Biochemist: The target is a fungal [acyl-carrier-protein] S-malonyltransferase: MGKDLYDAYPVARQVVDEADEALQGTLKHVMFEGSQEDLTRTENAQPAILTTSIAMLRVLESERGFKVEESCKYALGHSLGEYSALVATKAVGLQDAVKLVRLRGEAMTEAVTNKATAMSALVVRPGKLEALVKAVDEIKATLPGGELAEIANVNSSFQVVISGTVRGVDHASRVLQAQKIAARAVDLPVSAPFHCSLMQSAADAMKEALKDIQFKKPTIDVISNVTARPITKIEDISDLLVRQVTGAVQWHTSIGYLRDQQNVHDYISFGPGKVLANLLRKEYPLDFVKTVTTAEDIQQWTL

The starting design is a 79-residue minibinder: STDYRAMSREELEAAADDKLESLRRGEDVDENAKAAAQIFDAMLNHGPEGDQNAIDLVFLMYALGEDYFEKFLDALEEL

Structure prediction before any mutation:
């Protein structure tokens, strides 16, 4: 991950080496020489994605004179990507952020040890998003002790991810399909039930780690996943990041706010993945989406 | 007639693109929505990348409009 950028640009080498130093030499090897299995473990994936995304941004700044505060009004990222948005807007340093997301990945993986857990993407029938949210809350209240199903992501009006115990998630999926609120459930290949109350020990670990972090005012507004709104007070950042661990990622509402209330139609995506950028292009073909995922993308960069 | 379960992940992506294009033209809507549902189901046999392709297909069907998306979901329910 990110090898082409590392080889091509001194600034990318500095970013990757700085992140690797903060993690005591445990990151760069996994990014460049590790197996795909090792890299997809969330304790490795979170710092690797953050580092690669920031390396892309720093090279663009150095080689093309790009400035976040001059070219952009808002920054956001999905789940761990919120940390990338905070680094990109200078609210927190890279080294602190990579240590935080390494801990975040470790704590999330270790949070549940005595139960089988799952996450499932639900295909929501048209007009049923509100009904689905309400029904998940009702189903949760009826589950036997020790079982759980909670909303983890609201990614669009037709895709909601639920998280919890295998039995809780399976039961909720069957009930929602029987009620014709959801058409299908797709199991996600993840190591832990992210973004639900089973992650509370990970939230507690993050709360403790965040006590030592002094955030600065972001250079532009950052949209919180939890509130789907700009973070207005520096002192709220830590609490919002803790709440994000156990709370739903409100992606649909965040994009809706930006498009419908703030008239945002131009996007720049940094990092190794293109999924969200490609979906934006297909859903909103009149919007402008740029991606920076390779060294070649930087070479071809224009405003 | 087409056995989507025998296709590779790449062949399924190409088949999905073909059905989406036909649907955008309003061609054989019920048949092509059913084919899209069969392609979705076959994608789930190709591990995490196939699961991601299936999720992406749902999004693309939704982007065609609520009527086409409802036909796709009804076809999924019949599988």
């Amino acid at each position: 991950m990110g090898k082409d950028l590392y080889d091509a640009y001194p600034v990318a080498r500095q970013v990757v080496d700085e992140a690797d130093e903060a993690l005591q030499g445990t990151l760069k090897h996994v990014m460049f020489e590790g197996s795909q299995e090792d890299l997809t473990r969330t304790e490795n994936a979170q710092p690797a994605i953050l580092t690669t995304s920031i390396a892309m941004l720093r090279v663009l700044e150095s080689e093309r004179g790009f400035k976040v505060e001059e070219s952009c009004k808002y920054a956001l990222g999905h789940s761990l990507g919120e940390y990338s948005a905070l680094v990109a807007t200078k609210a927190v340093g890279l080294q602190d952020a990579v240590k935080l997301v390494r801990l975040r990945g470790e704590a999330m993986t270790e949070a549940v040890t005595n139960k089988a857990t799952a996450m499932s993407a639900l295909v929501v029938r048209p007009g049923k998003l509100e009904a689905l949210v309400k029904a998940v809350d009702e189903i949760k209240a009826t589950l036997p002790g020790g079982e759980l199903a909670e909303i983890a992501n609201v990614n669009s009006s037709f895709q909601v991810v639920i998280s919890g115990t295998v039995r809780g998630v399976d039961h909720a999926s069957r009930v929602l399909q029987a009620q014709k609120i959801a058409a299908r459930a797709v199991d996600l290949p993840v190591s832990a039930p992210f973004h639900c109350s089973l992650m509370q020990s990970a939230a507690d670990a993050m709360k403790e780690a965040l006590k030592d972090i002094q955030f600065k005012k972001p250079t532009i507004d950052v949209i919180s996943n939890v509130t789907a709104r700009p973070i207005t007070k520096i002192e709220d950042i830590s609490d919002l990041l803790v709440r994000q661990v156990t709370g739903a990622v409100q992606w649909h509402t965040s994009i809706g706010y930006l498009r419908d209330q703030q008239n945002v139609h131009d996007y720049i995506s940094f990092g190794p993945g293109k999924v969200l950028a490609n979906l934006l292009r297909k859903e909103y073909p009149l919007d402008f989406v740029k991606t920076v995922t390779t060294a070649e993308d930087i070479q071809q960069w224009t405003l | 007639s087409t056995d989507y379960r025998a296709m590779s992940r790449e062949e399924l992506e190409a088949a999905a693109d073909d059905k989406l294009e036909s649907l955008r033209r309003g061609e054989d809507v019920d048949e092509n929505a059913k084919a899209a549902a069969q392609i979705f189901d076959a994608m789930l046999n190709h591990g995490p990348e196939g699961d991601q392709n299936a999720i992406d297909l749902v999004f693309l069907m939704y982007a065609l409009g609520e009527d086409y998306f409802e036909k796709f979901l009804d076809a999924l329910e019949e599988l």

How does it sit?

Structural biologist: Its second and third helices cover the target's Val123, Phe158 and Val186, with the third also reaching Lys282. The fourth lies along the target loop carrying Arg125 and Pro126. Every target residue we discuss is numbered above 120, and lower numbers belong to the binder. All structures and outcomes here come from computation, not measurement.

Biochemist: Choose one label for Leu60Asp: beneficial, detrimental or neutral.

Structural biologist: Beneficial, by prediction. Leu60, on the third helix, only rests against the target's Lys282, whereas aspartate forms a salt bridge with it. Answering that positive charge seems more useful than offering it a hydrocarbon. This candidate becomes the incumbent, the best design so far and the one that further mutations build on.

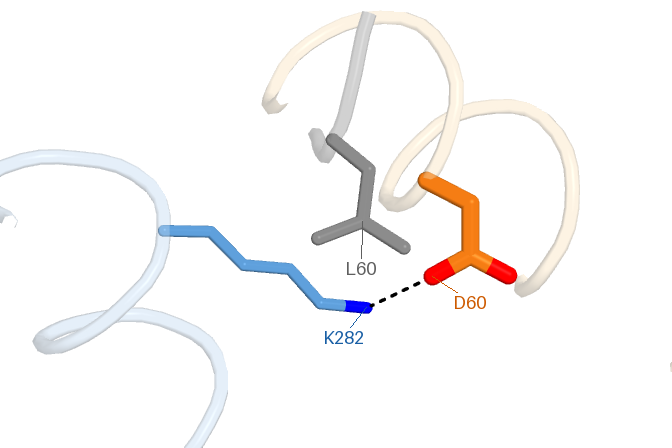
Leu60Asp beside the target's Lys282, with the old side chain gray, the new one orange and the target residue blue. In every panel, a dashed line is a polar contact in that particular model; the text goes by what most predictions agree on, which may be fewer bonds.

Biochemist: Would Asp41Tyr bind more weakly than the incumbent, or more strongly?

Structural biologist: Far more weakly, the prediction says. Asp41, on the second helix, makes a salt bridge with the target's Arg184. With tyrosine the binder cannot be placed reliably, so poor accommodation of the bulky ring is only a guess. Asp41 stays.

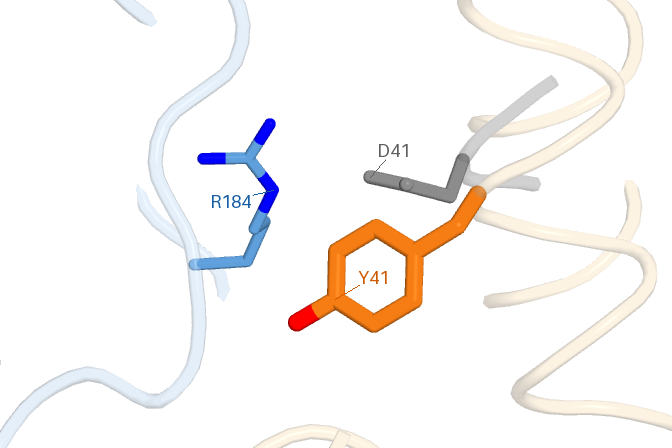
Asp41Tyr with the target's Arg184.

Biochemist: Classify binding with Phe40Met and Glu70Trp as increased, decreased or unchanged.

Structural biologist: Sharply decreased, as modelled. In the incumbent, Phe40 lies against the target's Arg184 and Val186, and Glu70 against Pro126. This candidate has no trustworthy bound arrangement, so contacts cannot tell us which mutation does the harm. Both are dropped.

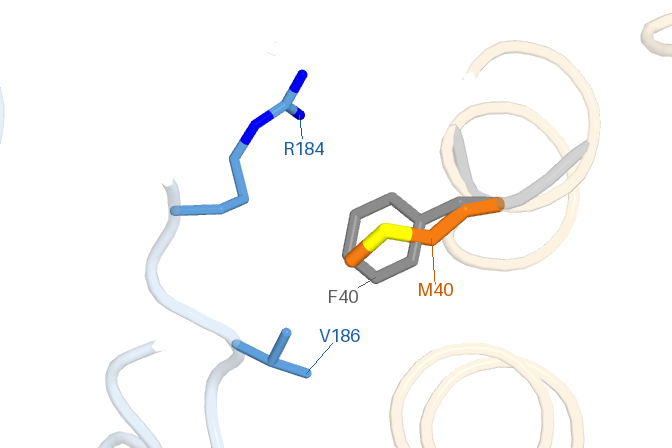
Phe40Met, laid onto the earlier design's pose, with the target's Arg184 and Val186.

Biochemist: Is Phe59Ala with Phe69Tyr a gain or a loss?

Structural biologist: Seemingly a large gain in predicted binding. On the fourth helix, Tyr69 keeps the ring's contacts with the target's Pro126 and Phe158, and its hydroxyl adds a hydrogen bond to the Val124 backbone. On the third, Ala59 still touches Phe158 and Lys282 but gives up Gln159.

The new bond, relief of crowding at position 59, or both may explain it. The gain comes even though the binder's Arg24 now sits near the like-charged Lys282, and Tyr62 trades its hydrogen bond to Ser157 for simple packing. Both mutations are kept.

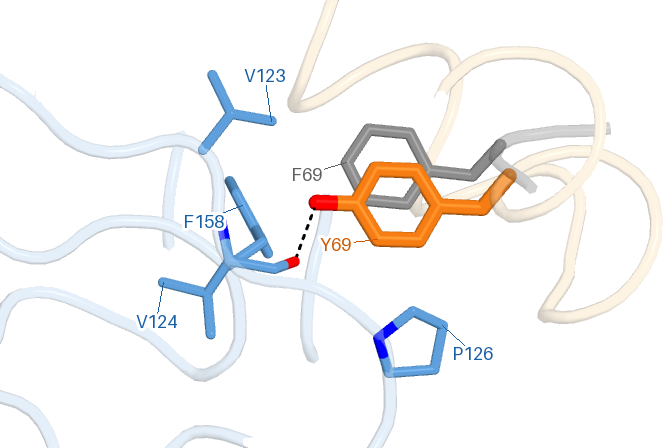
Phe69Tyr among the target's Val123, Val124, Pro126 and Phe158.

Biochemist: Does Ser22Arg with Ala63Asn gain or lose affinity?

Structural biologist: Neither; computed affinity is about the same. Position 22, on the first helix, has no lasting contact with the target either way. Asn63 touches the target's Lys282, as alanine does, and adds a hydrogen bond to its backbone, which may only repay the cost of shedding water. The incumbent stands.

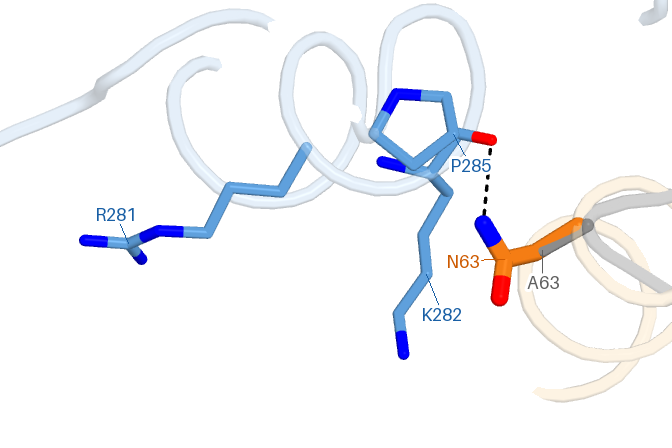
Ala63Asn with the target's Arg281, Lys282 and Pro285.

Biochemist: What happens when the binder carries Ile55Leu and Leu73Ile?

Structural biologist: Binding is expected to improve. Leu55, on the third helix, keeps the contact with the target's Val186 and also reaches Ala121. Ile73 loses a backbone hydrogen bond to Arg125 but stays against that residue and Ala183, and adds Pro126. Elsewhere, the binder's Phe40, Val58 and Leu76 pick up Val123, Phe158 and Ala183 respectively, while Glu77 loses its salt bridge to Lys180. A closer nonpolar fit plausibly outweighs the polar losses. Both mutations join the incumbent and share the credit.

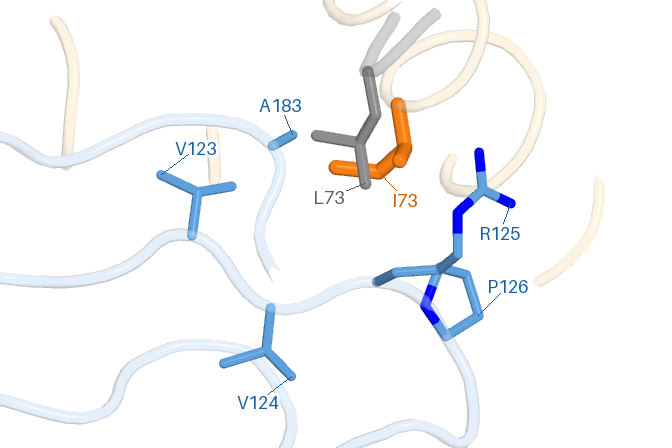
Leu73Ile with the target's Val123 through Pro126, and Ala183.

Biochemist: Is Tyr62Ala with Glu70Gln beneficial, detrimental or neutral?

Structural biologist: Detrimental, as computed. Tyr62 spans the target's Ser157, Phe158 and Glu283, while alanine reaches only Phe158. Gln70 stays on Pro126 but lacks the charge for glutamate's salt bridge to Arg125. The binder's Val58 and Leu76 also lose some packing, although Glu77 regains its bridge to Lys180. Either mutation could be responsible, and neither is kept.

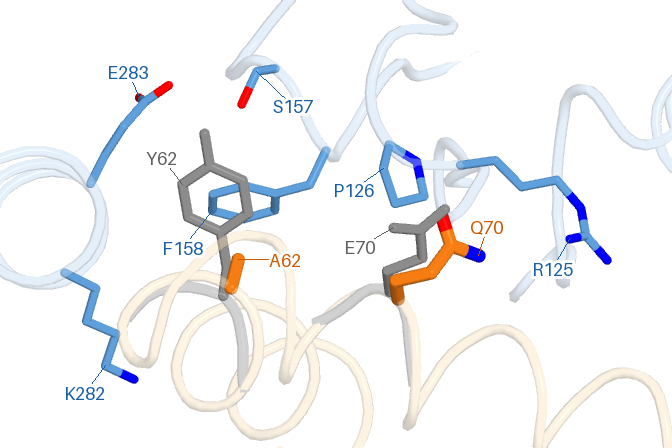
Tyr62Ala and Glu70Gln with the target's Arg125, Pro126, Ser157, Phe158 and Glu283.

Biochemist: Would Glu66Asp bind more weakly or more strongly?

Structural biologist: Probably neither; the predictions are roughly equal. Glu66, on the fourth helix, only grazes the target's Pro126, so little seems lost when the shorter aspartate falls out of contact. Glu66 stays.

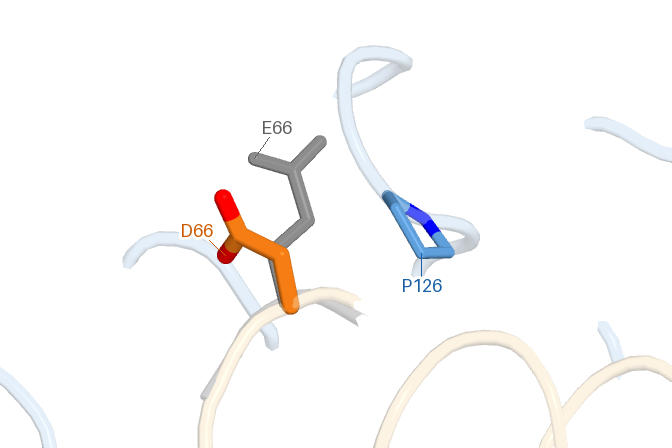
Glu66Asp with the target's Pro126.

Biochemist: Does Glu77Asp leave binding increased, decreased or unchanged?

Structural biologist: Essentially unchanged in the model. Glu77, on the fourth helix, pairs with the target's Arg125 and leans on Lys180, while aspartate forms salt bridges with both. However, the binder's Glu70 and Asp74 lose their bridges to Arg125, and Tyr69 leaves Phe158. The changes appear to cancel, and Glu77 remains.

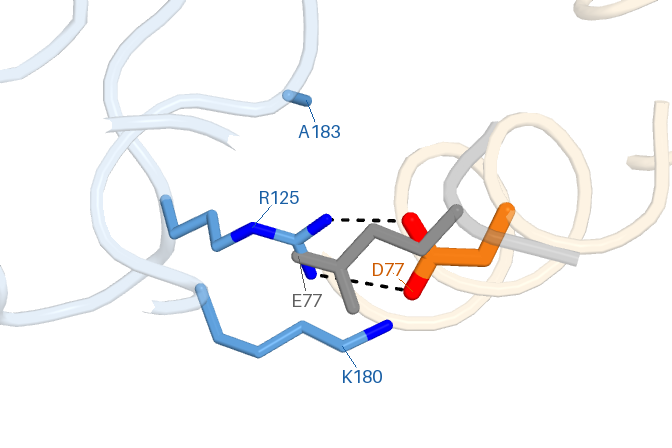
Glu77Asp with the target's Arg125, Lys180 and Ala183.

Biochemist: In your view, is Asp41Glu with Glu77Arg a gain or a loss?

Structural biologist: A predicted loss. Glu41 preserves the salt bridge to the target's Arg184, but Arg77 replaces an attraction to Arg125 with a positive charge close to both Arg125 and Lys180. Some packing on Val123 and Phe158 also disappears. Repulsion is the likeliest cause, though the pair doesn't isolate it. Both are discarded.

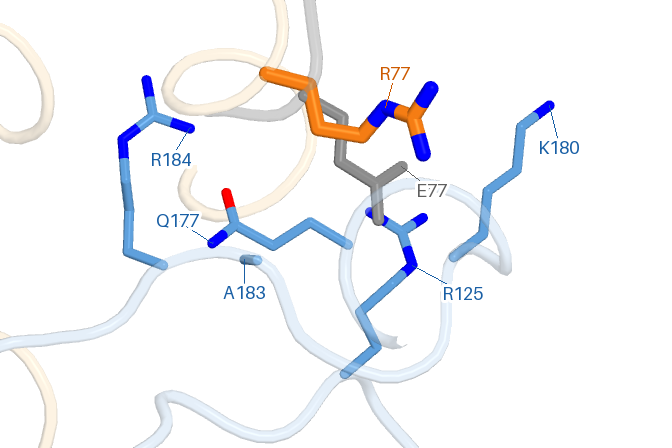
Glu77Arg with the target's Arg125, Gln177, Lys180, Ala183 and Arg184.

Biochemist: Explain whether Asp41Val with Glu77Asp gains or loses affinity.

Structural biologist: Neither; modelled affinity is roughly conserved. Asp77 rearranges the salt bridges just as it does alone. Val41 gives up the bridge to the target's Arg184 and hardly reaches it, which suggests that bridge is dispensable and that tyrosine's trouble there lies in its size or shape. The incumbent holds.

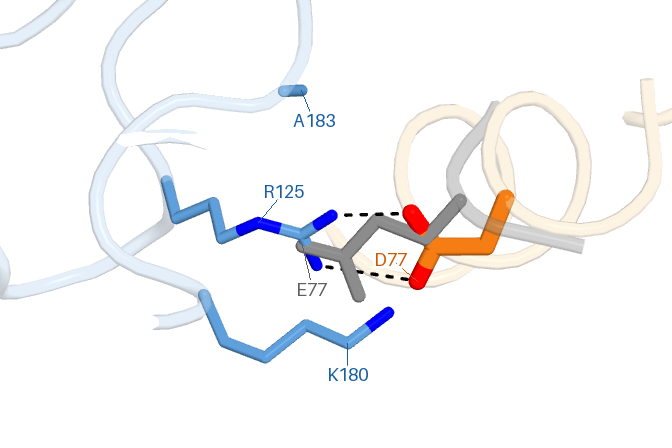
Glu77Asp beside the target's Arg125, Lys180 and Ala183.

Biochemist: What happens with Ala59Leu and Tyr69Ile?

Structural biologist: Predicted binding deteriorates badly. Leu59 adds the target's Leu279 to alanine's contacts. Ile69 keeps Pro126 but loses Phe158 and, having no hydroxyl, the hydrogen bond to Val124. The binder's Val58 and Tyr62 lose some packing, and Glu70 its salt bridge. A small residue at 59 with tyrosine at 69 again looks preferable, though their effects remain entangled. Ala59 and Tyr69 stay.

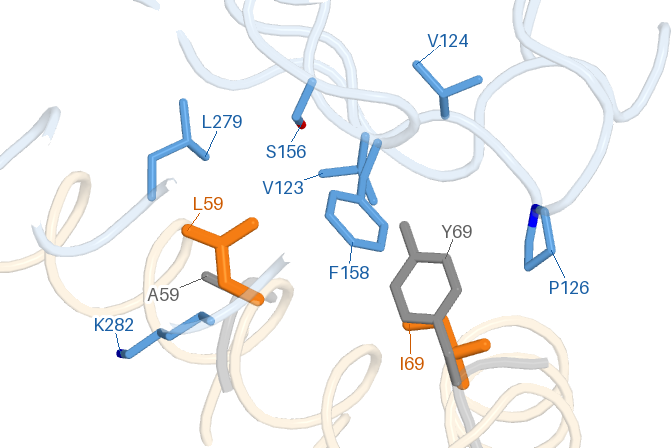
Ala59Leu and Tyr69Ile with the target's Val124, Pro126, Phe158, Leu279 and Lys282.

Biochemist: Which label fits Leu55Tyr with Leu79Glu: beneficial, detrimental or neutral?

Structural biologist: Strongly detrimental, by prediction. Tyr55 retains the target's Ala121 and Val186, adds Leu188 and hydrogen-bonds to the Val186 backbone. Position 79, at the binder's tail, merely brushes Arg184 before and after. The contacts don't explain the drop, and neither mutation is kept.

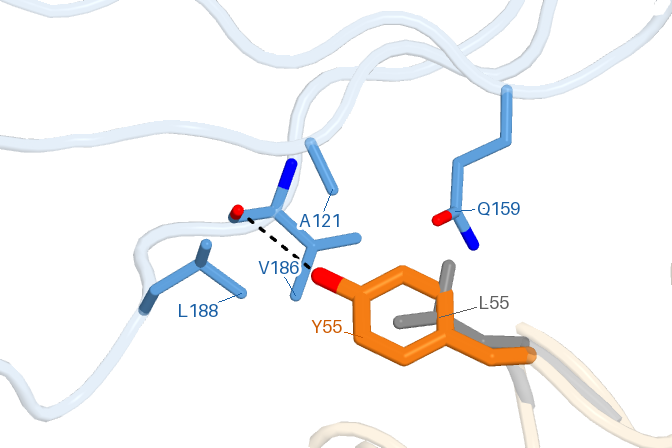
Leu55Tyr with the target's Ala121, Gln159, Val186 and Leu188.

Biochemist: Would Tyr62Leu be weaker than the incumbent, or stronger?

Structural biologist: Weaker, as modelled. Leucine still meets the target's Phe158 and Glu283 but misses Ser157. As the only mutation here, it suggests that tyrosine's longer, flat side chain offers something hydrophobicity alone does not. Tyr62 stays.

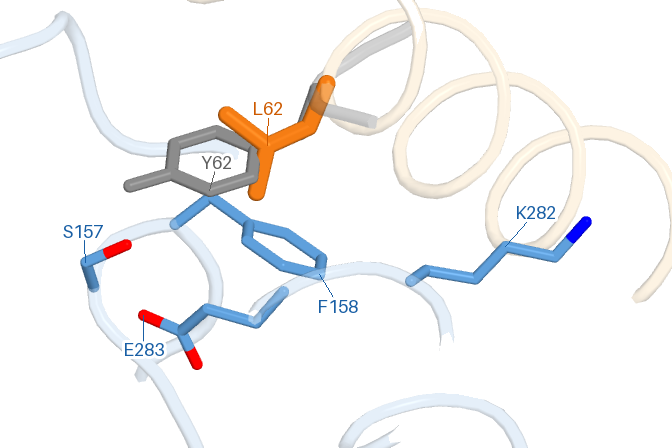
Tyr62Leu with the target's Ser157, Phe158, Lys282 and Glu283.

Biochemist: Classify the effect of Asp41Val with Tyr62Gln on binding.

Structural biologist: Computed binding is decreased. Val41 again forfeits the salt bridge to the target's Arg184. Gln62 keeps Phe158 but loses Ser157 and Glu283. The binder's Val58 and Leu76 slip off Phe158 and Arg184 respectively, while Asp60 gains packing on Lys282. Since Val41 is tolerated alongside Asp77, the missing ring is the likelier cause. Neither mutation is adopted.

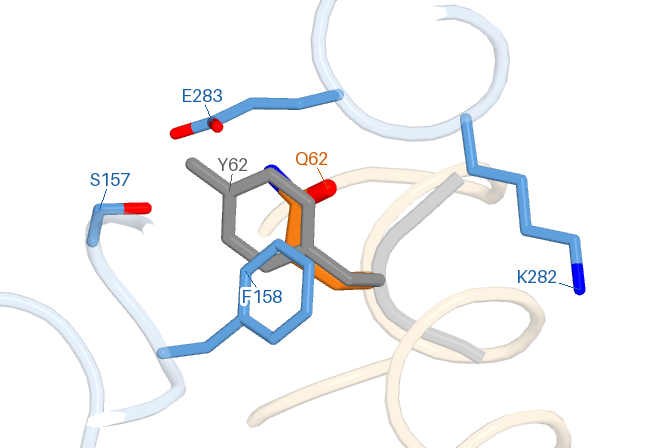
Tyr62Gln with the target's Ser157, Phe158, Lys282 and Glu283.

Biochemist: Which design ranks best overall?

Structural biologist: The incumbent carrying Ile55Leu, Phe59Ala, Leu60Asp, Phe69Tyr and Leu73Ile. It has a confidently predicted interface and ranks far above the start: STDYRAMSREELEAAADDKLESLRRGEDVDENAKAAAQIFDAMLNHGPEGDQNALDLVADMYALGEDYYEKFIDALEEL

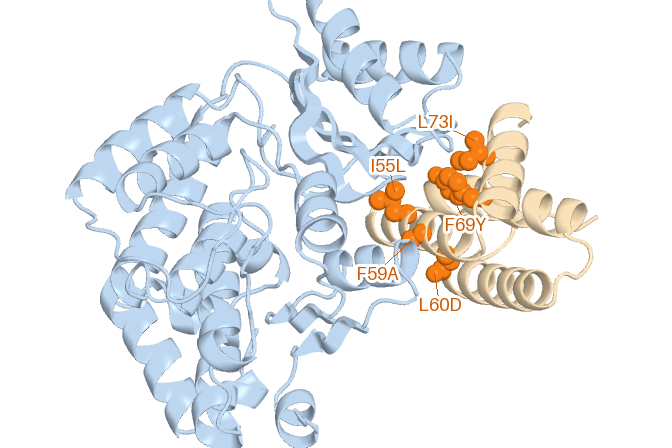
The whole final complex, with the target pale blue, the binder pale orange and side chains that differ from the start as orange spheres.

Biochemist: What does this target want from a binder?

Structural biologist: The predictions favor a closely fitted nonpolar center edged with acids. The binder's Phe40, Leu55, Val58 and Ile73 cover the target's strands around Ala121, Val123, Ala183 and Val186. Tyrosines at 62 and 69 both meet Phe158, the latter also bonding to the Val124 backbone, in company with a small residue at 59. Asp60 answers the target's Lys282, and acids at 70, 74 and 77 face Arg125, with either acid serving at 77.

They disfavor replacing Tyr62 with smaller side chains or putting tyrosine at 41. Paired mutations also caution against a positive charge at 77, more bulk at 55 or 59, losing Tyr69, and combining Met40 with Trp70. Positions 22, 63 and 66 appear to tolerate the substitutions tried, and an extra contact does not by itself improve predicted binding.